# Fitting a minibinder to a strand edge of inosine-5-monophosphate dehydrogenase

This site on inosine-5-monophosphate dehydrogenase posed a mixed chemical problem. An exposed strand offered backbone hydrogen bonds, while hydrophobic side chains lay among charged and polar groups that are costly to strip of water. A 79-residue minibinder had to accommodate them all.

Target sequence: MQIHTCMSSDVQTVSTDTPLRAVAQSMATHDLGSIPVSENDRLIGMITDRDIAVRGIGRGLGPDANASEVMSKEVLYCRAQDEVDDVLQNMGENQVRRLPVVDDDKRLVGIVSIGDLVKARPAQGGQSFAKVTQPSELHSQVLA

Starting binder sequence: GKIYYERTEEDENGRERPYEGFVEPESARIVLVRLRTRNENGREEYFEARFRIPSPDDVDFFALAREAVRQFRERLRRR

In silico complex, binder last:
Amino acid sequence: MQIHTCMSSDVQTVSTDTPLRAVAQSMATHDLGSIPVSENDRLIGMITDRDIAVRGIGRGLGPDANASEVMSKEVLYCRAQDEVDDVLQNMGENQVRRLPVVDDDKRLVGIVSIGDLVKARPAQGGQSFAKVTQPSELHSQVLA
Amino acid sequence: GKIYYERTEEDENGRERPYEGFVEPESARIVLVRLRTRNENGREEYFEARFRIPSPDDVDFFALAREAVRQFRERLRRR
């Protein structure tokens, strides 16, 4: 199974010249702690609410400062054609919560979370909760 | 499976030099980082490093990639 089958293609992004006020408003509106920074549909970096607090306000920048003044220019990503099992194995539960997805031209085309990848693959090994039984367990009738 | 990485650094002359590559666990305790960059003459340079980690659940991929970039830059400076 490839990443593009389970990724969110409606990726909220900001540009390098987006003011920090607008970045924070977008975070609040979409309930996000981090947002990819893109330019011409290409992934440039990431900006987090911690970045705004620490590198923005903490350095005396105001709400009209540009995202580029605060963002991280290093980024991890995966490709839309990567296998879900391979990406999940490498993300680690505590290290990468969200991962931008790019196409073959390195254009930002989506985003995935660990939850998205786990949900997309069938349970493996000795797991007794095969996908066919999971929806039944969510019904309240399974109190028995 | 590979997690891809990109970071742009300034070289000694103030020019931007992109480092691209990936981070990939090879085993429970070994993480491979492979990087490439393009030198001043437009030729690609390659580097790889293997890092021993204390726990697969406590891996900081950004930290490993940054260290690999630092080692790569040092190797290039020696040439």

All structures were computed, and the effect of each substitution was inferred from the predicted interface rather than measured. Each round began from the current lead, the best design up to that point.

## The first strand and the helix

In round 1, the binder received Y to L at position 5, E to F at position 6 and D to Y at position 58; predicted affinity decreased relative to the starting design. In the binder's first strand, Y5 had hydrogen-bonded to target E74 and rested against L76, while E6 had paired with the backbone of target V75 and formed a salt bridge to K106. Binder loop residue D58 had only grazed target Q95. The variant could not be placed reliably. Losing the polar side chains may have hurt, but no single substitution could be blamed.

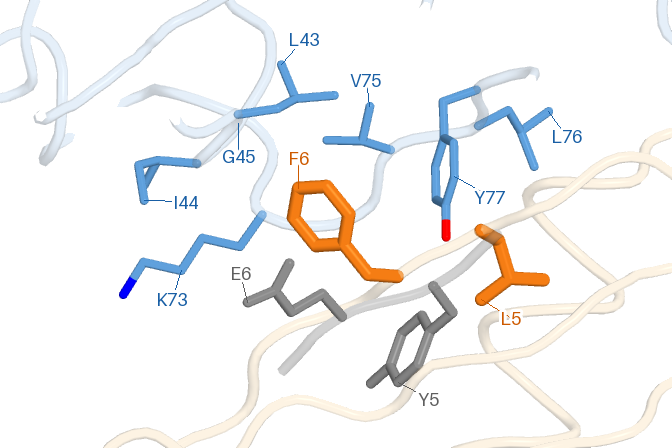
Y to L at position 5 and E to F at position 6 near target I44, V75 and L76, with old side chains gray, new ones orange and target residues blue. Only one of the repeated predictions is pictured each time, with dashes for its possible hydrogen bonds; the description keeps to bonds found in a majority of the models.

For the round 2 binder, carrying D to I at position 60, F to Y at position 61 and F to W at position 62, modelled association was strongly disfavored. Binder loop residue D60 had made no lasting contact. On the binder's helix, F61 had brushed target L76, N90 and V96, and F62 had covered target E74, V75 and L76. No dependable pose emerged. The larger tryptophan may have crowded the target strand, although it was never tested alone.

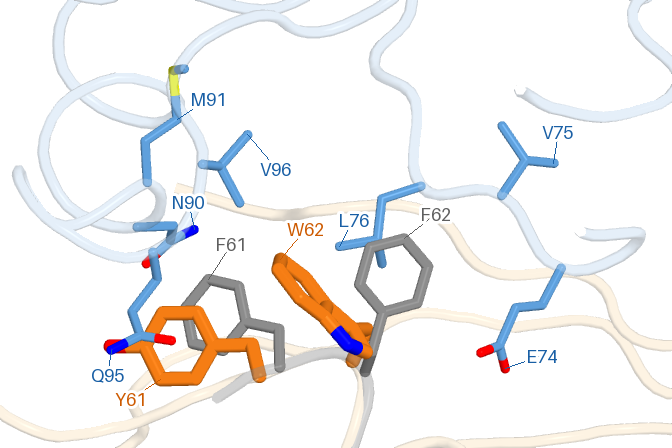
F to Y at position 61 and F to W at position 62, laid onto the earlier design's pose beside target E74, L76 and N90.

## The rim beside the target helix

Under P to R at position 25, in round 3, the predicted interface became much stronger. Proline, in the binder's second strand, had leaned on target N90, whereas arginine reached target E93 and formed a salt bridge. Binder T8 also gained a backbone hydrogen bond with target K73. A long, positive side chain apparently suited this acidic spot, and removing proline may have eased the backbone into place. This variant became the current lead.

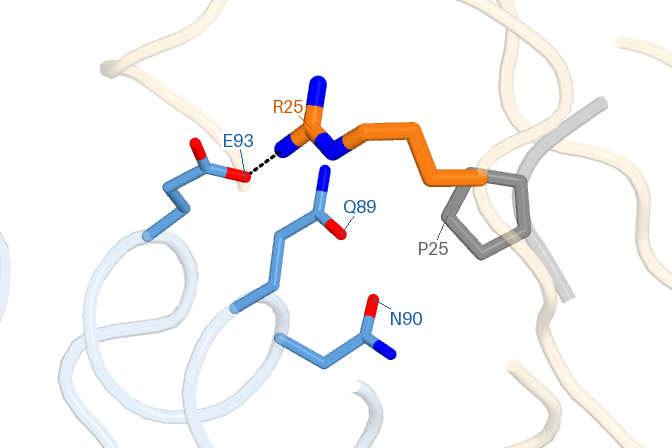
P to R at position 25, near target Q89, N90 and E93.

## Side chains along the target strand

Round 4, Y to R at position 5, pushed predicted binding sharply downward. Tyrosine had supplied a hydrogen bond to target E74 and a ring against E74 and L76; with arginine, the binder's placement was uncertain. Although arginine could in principle pair with glutamate, both this result and round 1 suggested a need for tyrosine's combination of flat surface and hydroxyl.

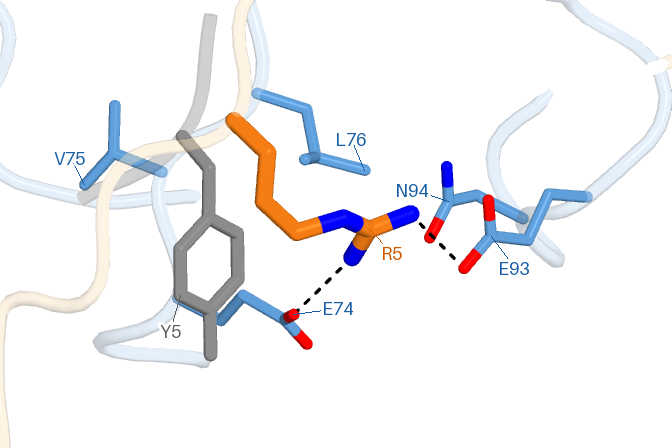
Y to R at position 5, with target E74, V75 and L76.

In round 5, Y to E at position 4 was predicted to be affinity-reducing. This first-strand tyrosine had paired with the backbone of target Y77 and lain against Y77 and R79. Glutamate kept those contacts, adding a hydrogen bond to Y77 and a salt bridge to R79. The new bonds probably did not repay the loss of the ring and the cost of partly dehydrating a charge.

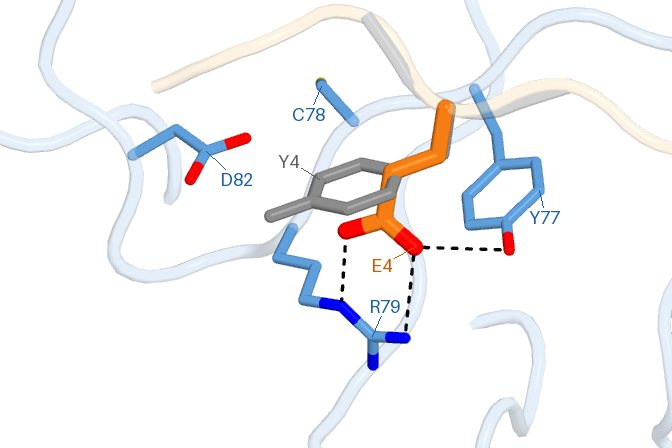
Y to E at position 4, beside target Y77, R79 and D82.

Round 6 placed R to K at position 66 on the binder's helix; computed affinity fell far below that of the current lead. Arginine had formed a salt bridge with target E74, which lysine scarcely reached. Since the charge was unchanged, arginine's length and forked hydrogen-bonding tip likely mattered.

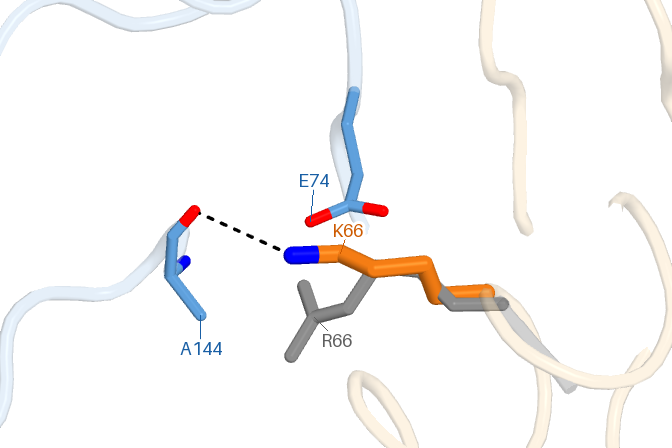
R to K at position 66, with target E74 and A144.

## The helix tip and the paired strands

For the binder carrying F to Y at position 61, in round 7, predicted association was on par with the current lead. Phenylalanine had rested on target N94. Tyrosine did too, while also touching and hydrogen-bonding to target E93, and binder K2 gained a backbone hydrogen bond to target N90. The hydroxyl may simply have traded bonds to water for a bond to the target. The substitution was not kept.

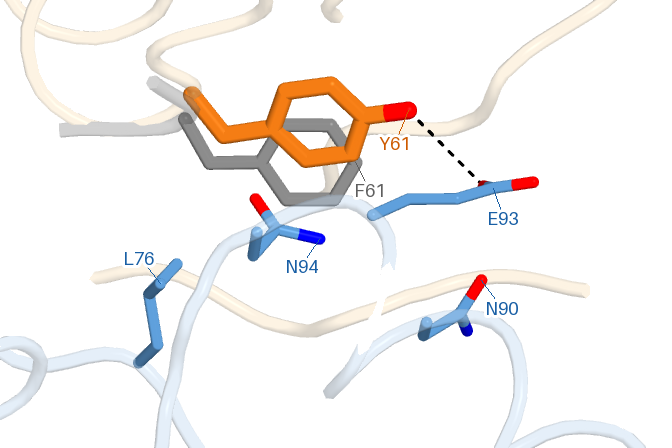
F to Y at position 61, near target L76, E93 and N94.

Under R to A at position 7, in round 8, the modelled interface became neither stronger nor weaker. Alanine still touched target E74 from the first strand but gave up arginine's salt bridge to it. That bridge seemed more dispensable than the one from binder R66 to the same glutamate. The current lead retained R7.

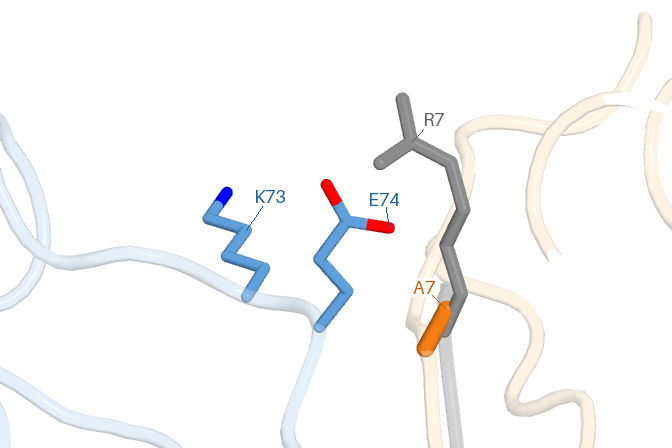
R to A at position 7, beside target K73 and E74.

In round 9, E to H at position 6 moved predicted binding upward. The backbone pairing with target V75 survived, while the side chain exchanged a salt bridge with target K106 for contact with I44. A compact, largely neutral ring plausibly covered this hydrophobic residue better than a carboxylate could. Phenylalanine in round 1 had come with other substitutions, so it offered no clean comparison. H6 was carried forward.

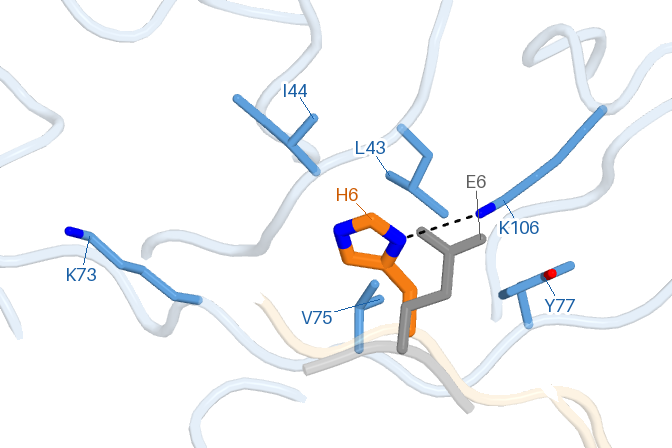
E to H at position 6, among target I44, V75 and K106.

## The hydrophobic patch and the binder loop

Round 10 combined I to M at position 3, V to Q at position 59 and F to Y at position 61, and was computed to be affinity-neutral. Methionine kept isoleucine's contacts with target L76, N90 and L99 and also reached M91. In the loop, glutamine replaced valine's packing against target E93 with a hydrogen bond. Tyrosine preserved phenylalanine's packing and backbone bond with target N94, and binder E20 gained a hydrogen bond to target Y77. The added contacts brought no net benefit, and the set was dropped.

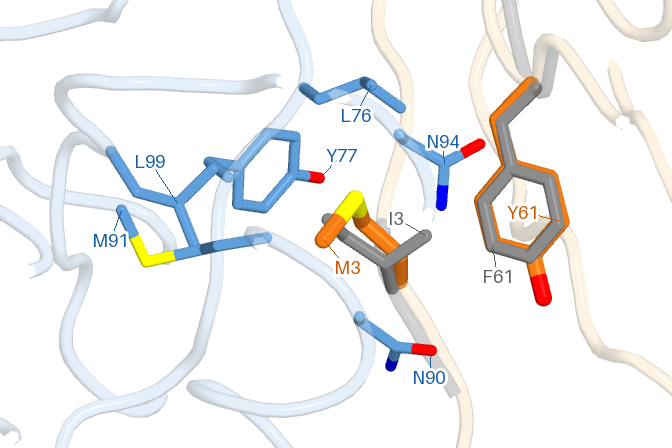
I to M at position 3 and F to Y at position 61, with target L76, M91, N94 and L99.

Round 11 introduced I to M at position 3, D to E at position 57 and D to R at position 58; predicted affinity increased. Methionine met target L76, N90 and L99, as isoleucine had. Neither loop aspartate had held a steady contact; afterward, binder E57 just brushed target E93 and R58 remained unengaged. These contacts did not explain the gain, though a less negative loop near E93 might have helped. All three substitutions entered the current lead, with their individual effects unresolved.

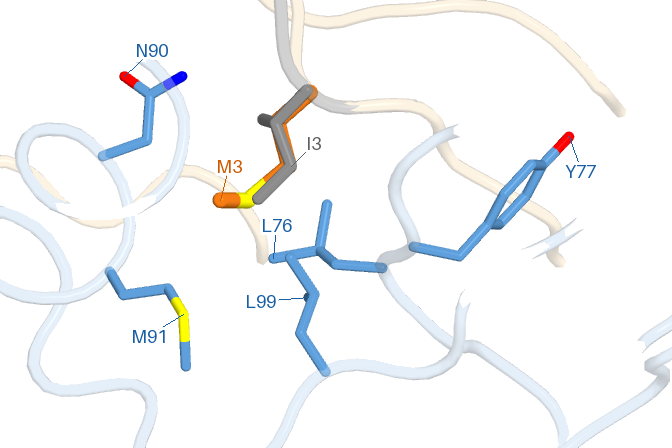
I to M at position 3, near target L76, N90 and L99.

With P to S at position 54, in round 12, modelled association was level with the current lead. Neither residue engaged the target from this loop position. Nearby, binder R58 gained a hydrogen bond to target Q95 and binder V59 paired with the backbone of target E93, perhaps reflecting a small loop adjustment. Proline stayed.

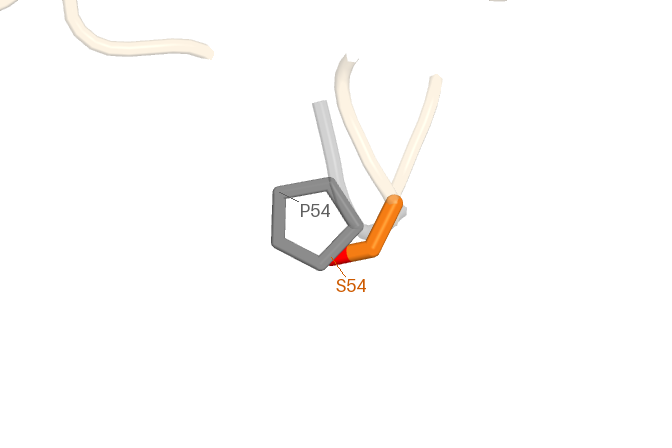
P to S at position 54, with no target residue close enough to draw.

## The aromatic contacts and the scaffold behind them

Under Y to R at position 4, in round 13, the predicted interface became much weaker. Arginine preserved tyrosine's backbone pairing and its packing against target Y77 and R79. It added a salt bridge to target D82 but brought positive charge close to R79. Binder G1, H6 and V59 also lost their respective contacts with target N90, I44 and E93. With both charges now disfavored here, losing the ring seemed the shared cost, possibly compounded by repulsion.

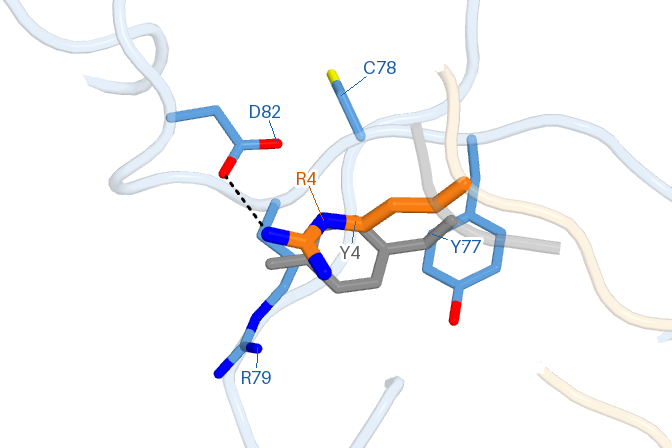
Y to R at position 4, beside target Y77, R79 and D82.

Round 14, F to E at position 62, left predicted binding essentially where it was. Phenylalanine had covered target E74, V75 and L76; glutamate still touched E74 and L76, despite sharing the former's charge. The loop hydrogen bonds seen in round 12 reappeared and may have compensated. The ring was therefore apparently replaceable, although the current lead kept it.

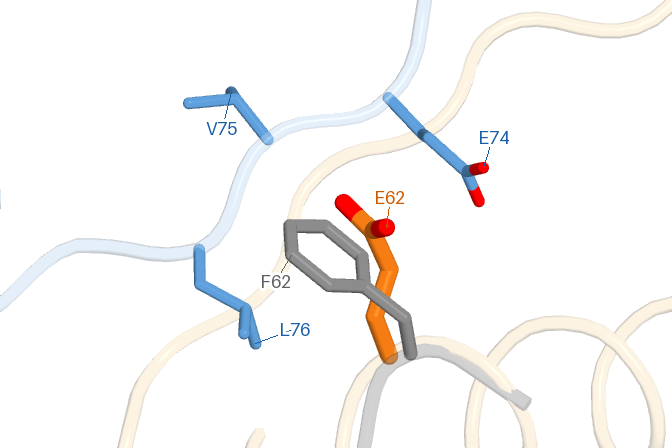
F to E at position 62, with target E74, V75 and L76.

In round 15, A to E at position 49 was predicted to be affinity-neutral. Neither side chain made lasting target contact from the binder's fourth strand, which probably explained the indifference. Alanine was retained.

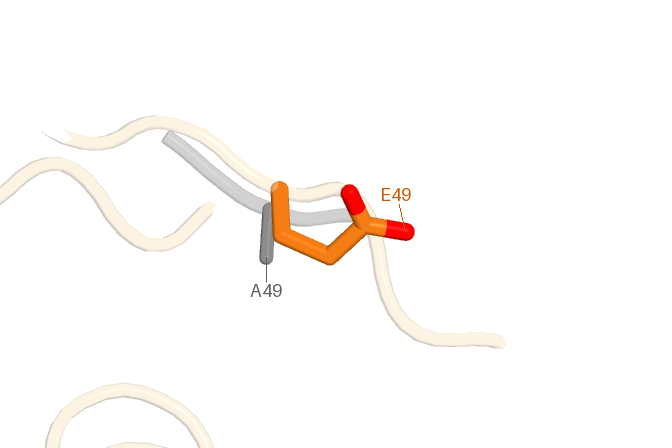
A to E at position 49, with no target residue near enough to show.

Round 16 brought F to L at position 61; computed affinity decreased relative to the current lead. Leucine still touched target L76 and N94 but lost the backbone hydrogen bond to N94. Binder K2, M3 and E57 gained contacts with target N90, V96 and Q95, respectively, while binder G1 lost its bond to N90 and binder R25 and V59 let go of target E93. An aromatic ring, whether phenylalanine or tyrosine, may have seated this region better.

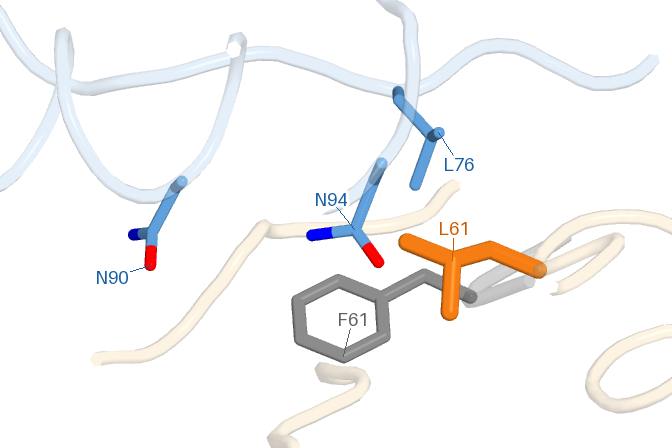
F to L at position 61, near target L76, N90 and N94.

## The whole interface

The best design came from round 11 and was predicted to bind far better than the start. It carried I to M at position 3, E to H at position 6, P to R at position 25, D to E at position 57 and D to R at position 58.

Final binder sequence: GKMYYHRTEEDENGRERPYEGFVERESARIVLVRLRTRNENGREEYFEARFRIPSPERVDFFALAREAVRQFRERLRRR

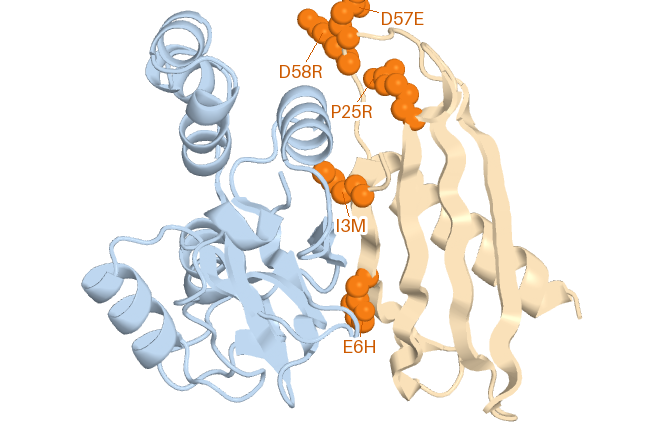
The final complex, with the target pale blue, the binder pale orange and side chains that differ from the start as orange spheres.

The predictions favored a binder strand whose backbone at positions 4, 6 and 8 paired with target Y77, V75 and K73. Along it, they favored tyrosines at 4 and 5 and histidine at 6 against target I44, with a hydrophobic residue at 3 over target L76 and L99. Around that strand, they preferred arginine at 25 for target E93, arginine at 66 for target E74, and an aromatic ring at 61 against target N94.

Binder positions 7, 49, 54 and 62 tolerated the single substitutions tried. The predictions argued against replacing either strand tyrosine with a charged residue, even for a new salt bridge, and against the seemingly conservative lysine at 66 or leucine at 61.